Student: What is the starting design, and how does it sit on its target?

Tutor: It is an antibody Fv against a helix-turn-helix transcriptional regulator from Rhodobacterales. Every structure and binding verdict here comes from computation, not experiment.

Student: The target sequence is: MTTLAEFIEASKETQAAIAAKLRISKAYMSDLVNDNRRPGLELAVRIERLTGGKVPASSWISEELHEEPAAGVGEGERAA

The starting Fv, numbered sequentially along each chain, is: VH: DVQLQESGPGLVKPSQSLSLTCTVTGYSITSENDWNWIRQFPGNELEWMGYIDDRGDTNYNPSLKSRISITRDTSKNQFFLQLNPVTTEDTATYYCARLNVETELFDYWGQGTLVTVSA VL: DIKMTQSPSLMSASPGEKVTMTCSASSSDLPVYWYQQKPRSSPKPWIYLTDFLVSGVPARFSGSGSGTSYSLTISSMEAEDAATYYCQQNHNNIYTFGAGTKLEIK

Co-folded model of the target and the binder:
């Protein structure tokens, strides 16, 4: 199990090439790699399939890892 | 299903303010994506006017920057256009549209509302 | 300063003909988006990221291009394809549409 960034580095493909295979923009791909966004369910499944399971869809789901808005913040933050 | 619908006055006098509402159903305007105003002039030219994103931050067409304001009411799932002041050259059909941030496609559009600016 | 030039502004095709229209962008190697619009209707998303068809778009449509030159092609014209097609590009979060190509059925 690896991160998307780690998968891309090991694959020796460019971020742009992977983004094209996923049918997403380069900008969105960069946001995923830098942990600025999380994919929705359909994209998460496409990433799992593209990576042969090395980046599973479940790896994007966090039950306890969101800091709350913490103490005051809101959530609004789900990838979904 | 995501749906967008524009509403507001169809007639505005020159030098006054144009105000439009986009009501969104089937998707929260705070979840993700950018919420846009796009207009189409009588000659059919399309012009992107600006957006408000899921966090409430705005981005405007530089050609409109001094006259445009886009705001939202998250409790009503609505976002708004204000263009002030207007001239007859602002006569157009105004659309609200969602920009899908994954693809950068304008994937859902309202049906449009004609605004005529006339004395 | 983004400018998108569509050519031709107006064209006609008979049923079954191959149709190609072009879009020139002033910025190199950015993806191009296409929208179909029929009278009294809003634009419909049609092609995204230069060459992917929006779900529901007939397979006779394709997009291609690179650099500053992009095309929408219909392999075999059908009457329902008569519409105006707009190309569009995002450059630095400024979204610019071409002036459109009106496609008529002969």
């Amino acid at each position: 199990m690896t991160t998307l960034a780690e998968f891309i580095e090991a694959s020796k493909e460019t971020q742009a090439a992977i983004a094209a295979k996923l049918r997403i923009s380069k900008a969105y791909m960069s946001d995923l790699v830098n942990d600025n966004r999380r994919p929705g369910l359909e994209l998460a499944v496409r990433i799992e399939r593209l990576t042969g399971g090395k980046v599973p869809a479940s790896s994007w789901i966090s039950e306890e890892l969101h800091e709350e808005p913490a103490a005051g913040v809101g959530e609004g933050e789900r990838a979904a | 299903d995501v749906q967008l619908q524009e509403s507001g006055p169809g007639l505005v006098k020159p030098s006054q303010s144009l105000s439009l509402t986009c009501t969104v159903t089937g998707y929260s305007i705070t979840s993700e994506n950018d919420w846009n105003w796009i207009r189409q002039f009588p000659g059919n030219e399309l012009e992107w006017m600006g957006y408000i994103d899921d966090r409430g931050d705005t981005n405007y067409n530089p050609s409109l920057k001094s006259r445009i304001s886009i705001t939202r009411d998250t409790s009503k799932n609505q976002f708004f256009l204000q263009l002030n002041p207007v001239t007859t050259e602002d006569t157009a059909t105004y659309y609200c549209a969602r920009l899908n941030v994954e693809t950068e496609l304008f994937d859902y559009w309202g049906q449009g509302t004609l605004v005529t600016v006339s004395a | 300063d983004i400018k998108m030039t569509q050519s031709p502004s107006l064209m006609s095709a008979s049923p079954g003909e191959k149709v190609t229209m072009t879009c020139s962008a002033s910025s190199s190697d950015l993806p191009v988006y296409w929208y179909q619009q029929k009278p009294r209707s809003s634009p419909k998303p049609w092609i995204y990221l230069t060459d992917f068809l929006v779900s529901g778009v007939p397979a006779r449509f394709s997009g291609s291009g690179s650099g500053t030159s992009y095309s929408l092609t219909i392999s075999s014209m059908e009457a329902e394809d008569a519409a105006t097609y707009y190309c569009q590009q995002n450059h630095n979060n400024i979204y610019t549409f071409g002036a459109g190509t009106k496609l008529e059925i002969k």

Tutor: In CDR-H1, VH E32 hydrogen-bonds to target Y28 and forms a salt bridge with target R37. In CDR-H3, VH V101 rests against both, VH E102 lies against target Y28 and L43 and shares a backbone hydrogen bond with target S25, and VH E104 leans on that serine. VL L49 in CDR-L2 covers the target's R23, I24 and S25 loop, while its CDR neighbor VL F52 and framework residue VL Y48 also meet R23.

Student: What happens with VH T103A, VL Y48F and VL L49M?

Tutor: The predicted effect is strongly negative. The pose shifts, yet each position keeps its partners along the target's R23 loop, so the contacts don't explain the loss.

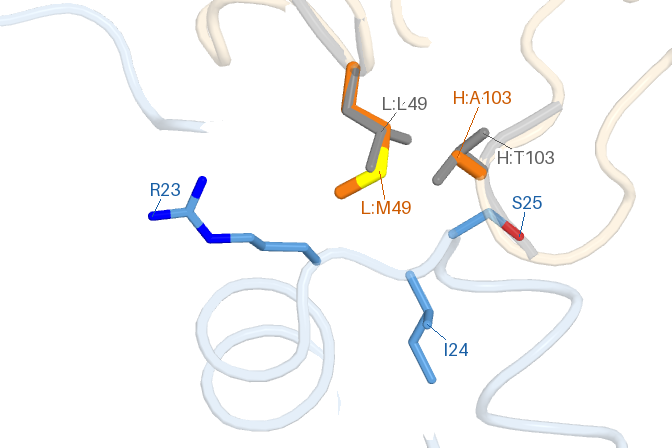
VL L49M and VH T103A near target R23, I24 and S25, with the old binder overlaid on the new pose, old side chains gray, new ones orange and target residues blue. Throughout, dashed lines are the polar contacts of just the one model drawn; the description keeps to bonds found in a majority of the models.

Student: And VH V101Q, VH E102W and VL Y48D?

Tutor: They have a large negative predicted effect. The Fv docks differently: VH Q101 leaves target Y28 and R37, VH W102 moves to target E42, V45, R46 and R49, and VL D48 pairs with R49. These new contacts apparently cannot replace the old ones.

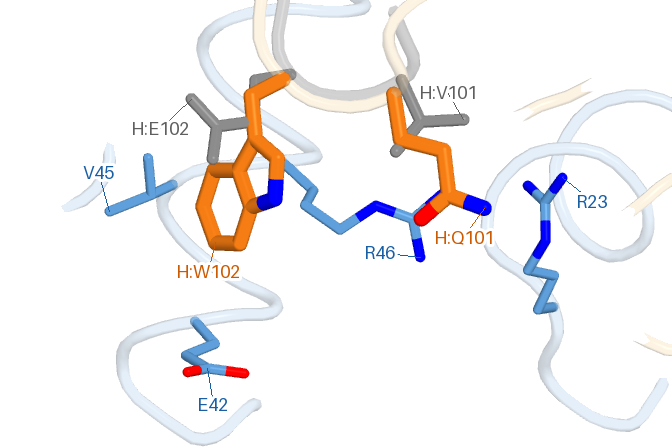
VH E102W and V101Q with target R23, E42, V45 and R46, the old binder overlaid on the new pose.

Student: What about VH E104Q alone?

Tutor: Its predicted effect is sharply negative. Glutamate sits against target S25, whereas glutamine only grazes it. Their shapes are similar, so the charge probably matters on this arginine-rich surface, although VH E104 shows no salt bridge.

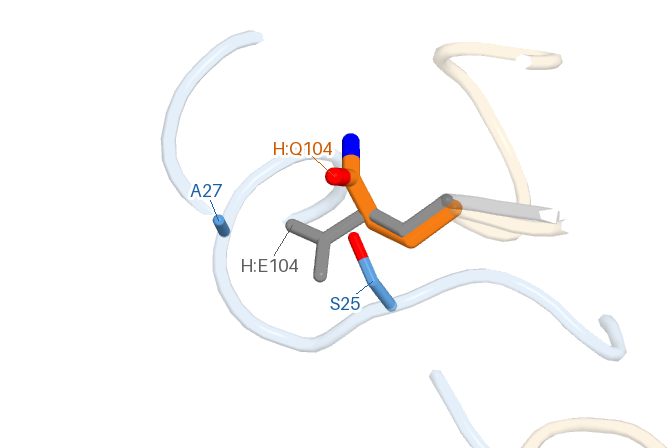
VH E104Q beside target S25 and A27.

Student: How do VH E32F, VH T103L, VL Y48H and VL F52Y fare?

Tutor: Strongly negative, by prediction, and no reliable pose emerges. Phenylalanine cannot make VH E32's bonds to target Y28 and R37, but the other swaps, all near target R23, could also contribute.

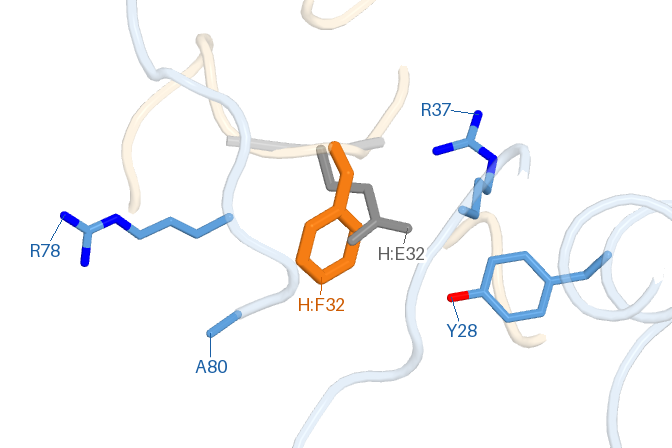
VH E32F overlaid on the earlier pose, with target Y28, R37, R78 and A80.

Student: What does VH D57N do?

Tutor: The predicted effect is neutral. Neither residue at this CDR-H2 position holds a steady contact. VH E104 gains a hydrogen bond to target S25, but the start remains the working design.

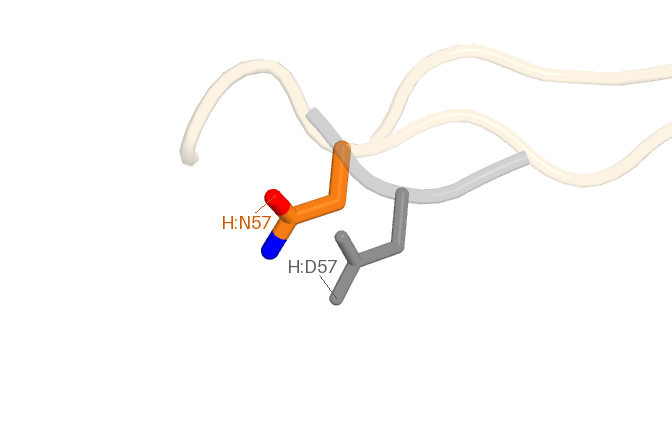
VH D57N, with no target residue close enough to draw.

Student: Suppose VH takes S31G, E32D, V101L and T103R.

Tutor: The prediction is essentially unchanged, so none is kept. In a shifted pose, VH D32 retains the salt bridge to target R37 without the Y28 hydrogen bond, VH L101 keeps valine's partners, and VH G31 stays clear. VH D54 gains a bridge to R37, and VH R55 bonds to target N36's backbone. However, VH R55 and R103 approach target R37 and R46 respectively, so repulsion may offset the gains.

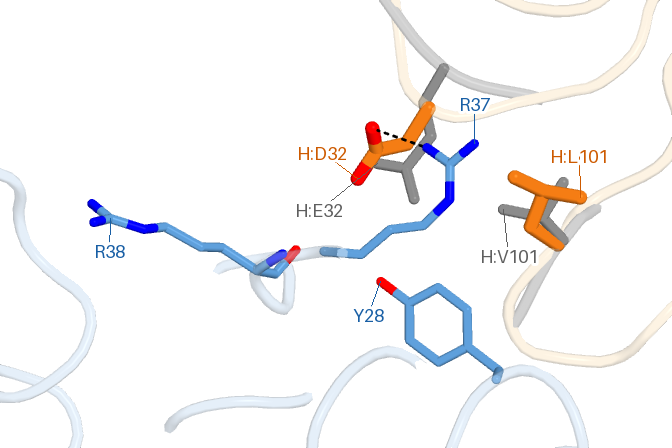
VH E32D and V101L with target Y28, R37 and R38.

Student: And VH T30P, VH T103I and VL Y48F?

Tutor: Here the predicted effect is heavily negative, with no dependable placement. VH T30 has no steady contact to lose, but proline constrains a backbone. The other swaps remove hydroxyls near target R23. The cause cannot be separated out.

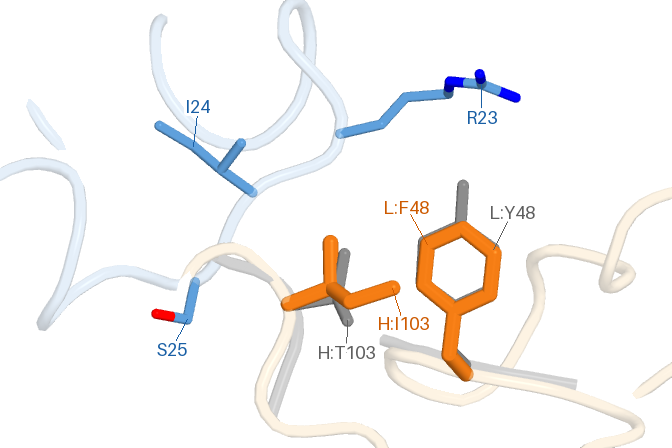
VH T103I and VL Y48F near target R23, I24 and S25.

Student: What about VH D34Y?

Tutor: The predicted effect is positive, and this becomes the working design. Aspartate at this CDR-H1 position makes no steady contact, while tyrosine hydrogen-bonds to target R37. Its longer reach probably helps.

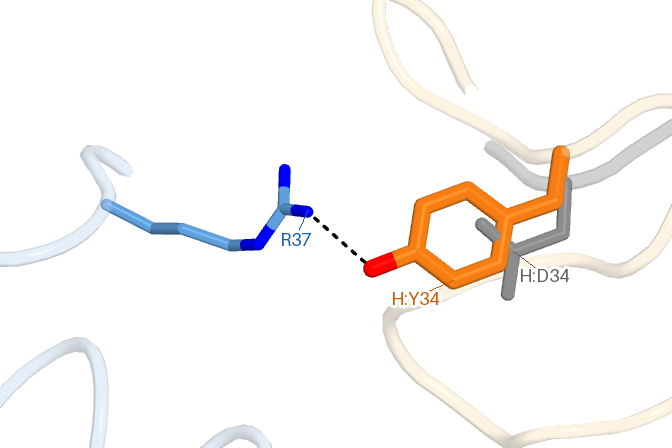
VH D34Y beside target R37.

Student: From there, what of VH E32Y, Y34L, E102Y and T103I?

Tutor: A large negative effect is predicted, and the pose becomes uncertain. Leucine cannot make tyrosine's hydrogen bond to target R37, and two acids that meet target Y28 become bulky rings. Either change might hurt.

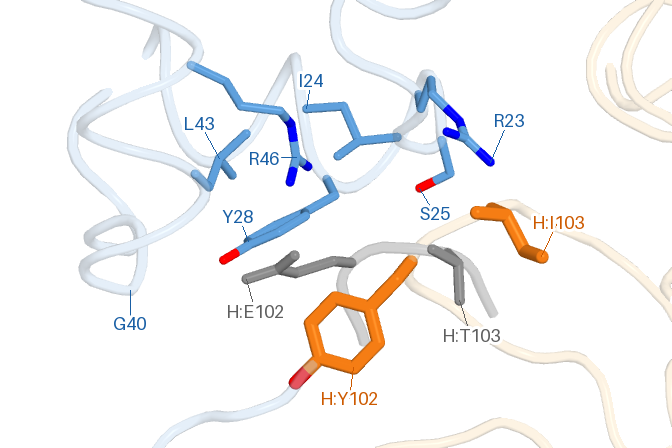
VH E102Y and T103I with target R23, I24, S25, Y28, G40, L43 and R46.

Student: How about VH D54E, VH E104L, VL Y48F and VL L49Q?

Tutor: They come out strongly negative in the prediction, without a trustworthy pose. VH 104 again loses its charge beside target S25, and a polar amide replaces the leucine covering that loop. Both are plausible causes. The other two positions only brush target R37 and R23 beforehand.

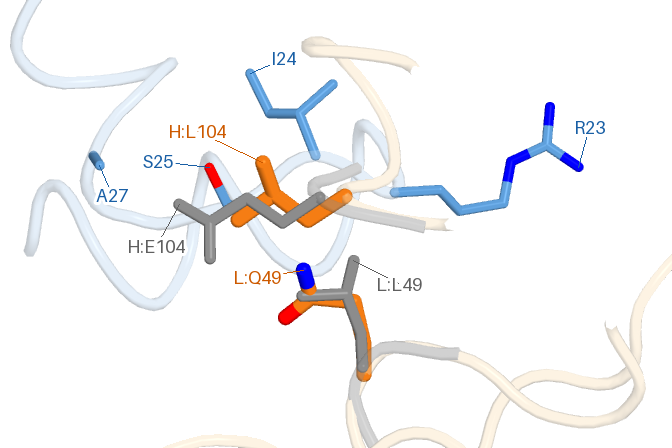
VL L49Q and VH E104L overlaid on the earlier pose, with target R23, I24, S25 and A27.

Student: And VH D57N with VL P31A and VL F52N?

Tutor: This variant has a positive predicted effect, and all three swaps carry forward. VL N52 rests against target R23 as phenylalanine does, so a ring seems unnecessary. The other two positions stay off the target. VH E32 and Y34 lose their hydrogen bonds, and VH E102 leaves target L43, so the contacts don't account for the gain.

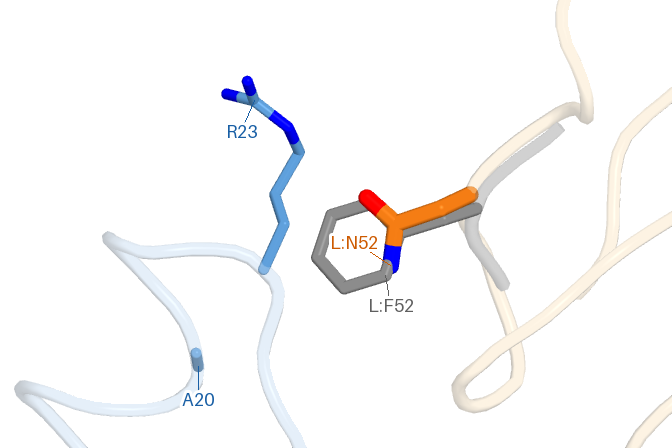
VL F52N near target A20 and R23.

Student: What do VH S28Y, Y34Q, E102F and E104K give?

Tutor: A steeply negative predicted effect, with no credible docking. VH S28 lacks steady contact and VH Y34 only skims target R37. Likelier causes are the ring and lysine replacing two acids at target S25, which make CDR-H3 more positive against a positive surface.

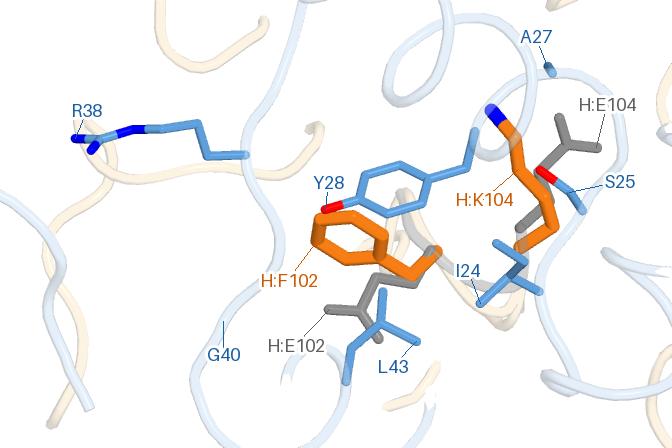
VH E102F and E104K overlaid on the earlier pose, with target I24, S25, A27, Y28, R38, G40 and L43.

Student: What about VH Y34R, VH T103A, VL Y48F and VL N52Y?

Tutor: The predicted effect is again strongly negative. As the pose shifts, VL Y52 bonds to target A20's backbone, VL F48 settles against target R23, and VH A103 skims that loop. VH E32 regains its bond to target Y28, and VH E102 its contact with target L43. But VH R34 loses touch with target R37, perhaps through repulsion. Added contacts need not mean better predicted binding.

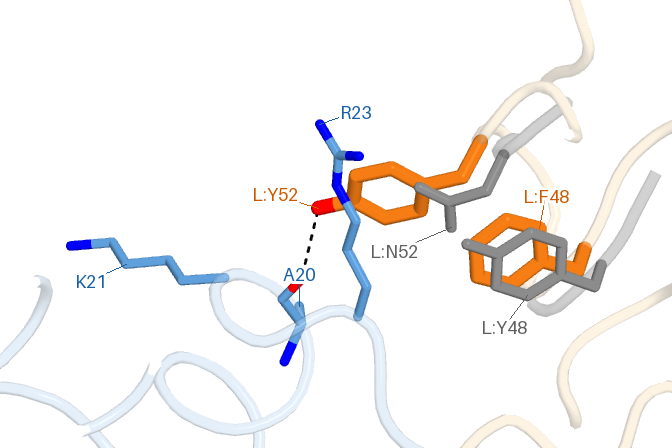
VL N52Y and Y48F with target A20, K21 and R23.

Student: And VH E32K, VH D54Y, VH V101L and VL Y48E?

Tutor: Their predicted effect is negative by a wide margin. VH 32 and 54 both give up salt bridges to target R37 and merely graze target N36. In a different pose, VH L101 meets target Y28 and R37, and VL E48 drifts toward target E42. Losing both acids probably unseats the Fv.

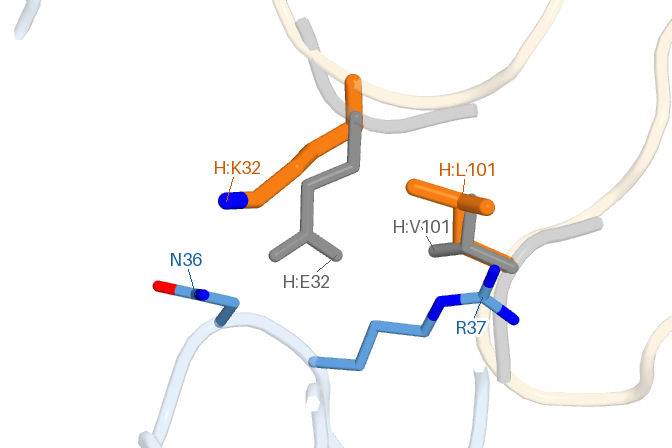
VH V101L and E32K with target N36 and R37, the old binder overlaid on the new pose.

Student: How do VH D54E, VH R55K, VL L30E and VL H91K fare?

Tutor: The predicted effect is positive, making this the working design. The pose shifts, VH E54 keeps the salt bridge to target R37, and VH Y34 recovers its hydrogen bond there. VH K55 no longer crowds R37 with positive charge as the arginine does. That relief may help, though no swap is isolated. Neither VL position makes steady contact.

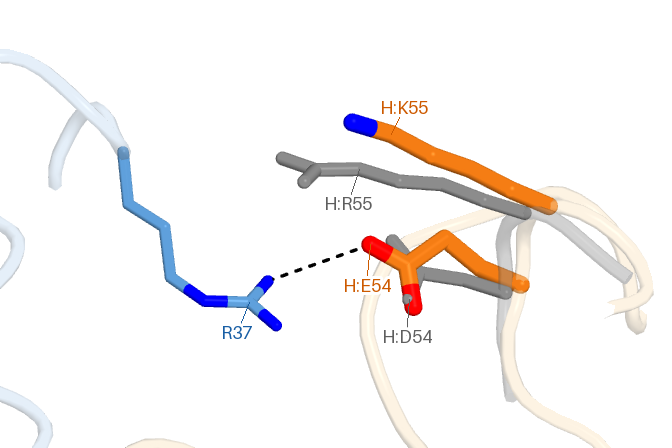
VH D54E and R55K beside target R37, the old binder overlaid on the new pose.

Student: What of VH D107L with VL Y48P, L49H and V54M?

Tutor: Prediction gives a large negative effect and no settled pose. Histidine replaces the leucine covering target R23, I24 and S25, and the adjacent proline may distort the backbone. The other two positions have no steady contact to lose.

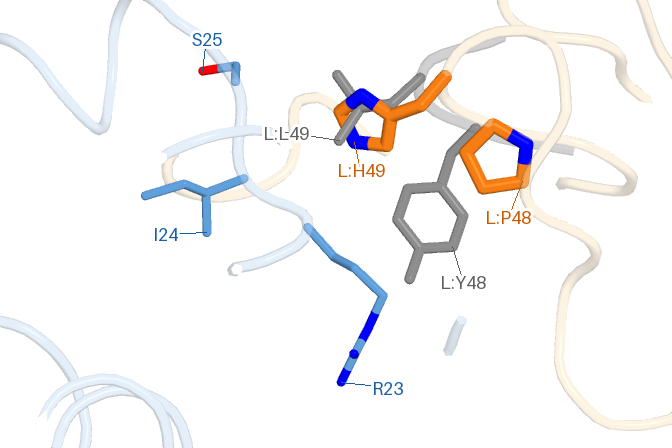
VL L49H and Y48P overlaid on the earlier pose, with target R23, I24 and S25.

Student: Which design is best overall?

Tutor: The one carrying VH D34Y, D54E, R55K and D57N with VL L30E, P31A, F52N and H91K. Its predicted binding is far better than the start's, and its interface is modelled with confidence.

Its sequence is: VH: DVQLQESGPGLVKPSQSLSLTCTVTGYSITSENYWNWIRQFPGNELEWMGYIDEKGNTNYNPSLKSRISITRDTSKNQFFLQLNPVTTEDTATYYCARLNVETELFDYWGQGTLVTVSA VL: DIKMTQSPSLMSASPGEKVTMTCSASSSDEAVYWYQQKPRSSPKPWIYLTDNLVSGVPARFSGSGSGTSYSLTISSMEAEDAATYYCQQNKNNIYTFGAGTKLEIK

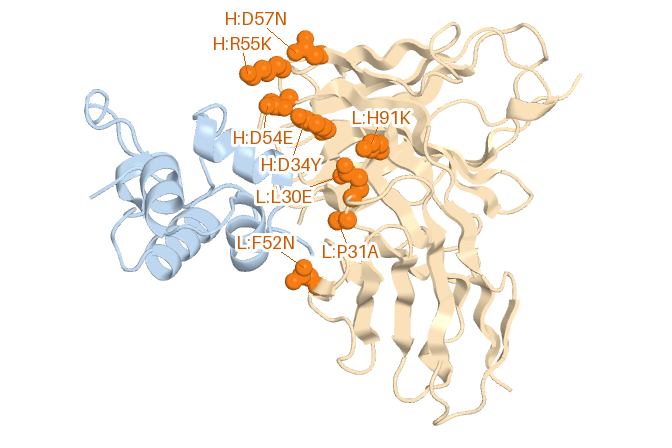
The whole final complex, target pale blue and binder pale orange, with side chains that differ from the start as orange spheres.

Student: So what does this target want from a binder?

Tutor: The predictions favor surrounding target R37 with acids at VH 32 and 54 and a hydrogen-bonding tyrosine at VH 34, with VH E32 also bonding to target Y28. They favor an aliphatic side chain at VH 101 against Y28 and R37, and glutamates at VH 102 and 104 by target S25. Along the target's R23 loop, they favor leucine at VL 49 and accept a small amide at VL 52.

They argue against removing VH E104's charge and, less directly, against positive residues near R37 or aromatics at VH 102. Every variant replacing VL Y48 or L49 also fares much worse in prediction, though always alongside other swaps, so keeping both is the cautious choice.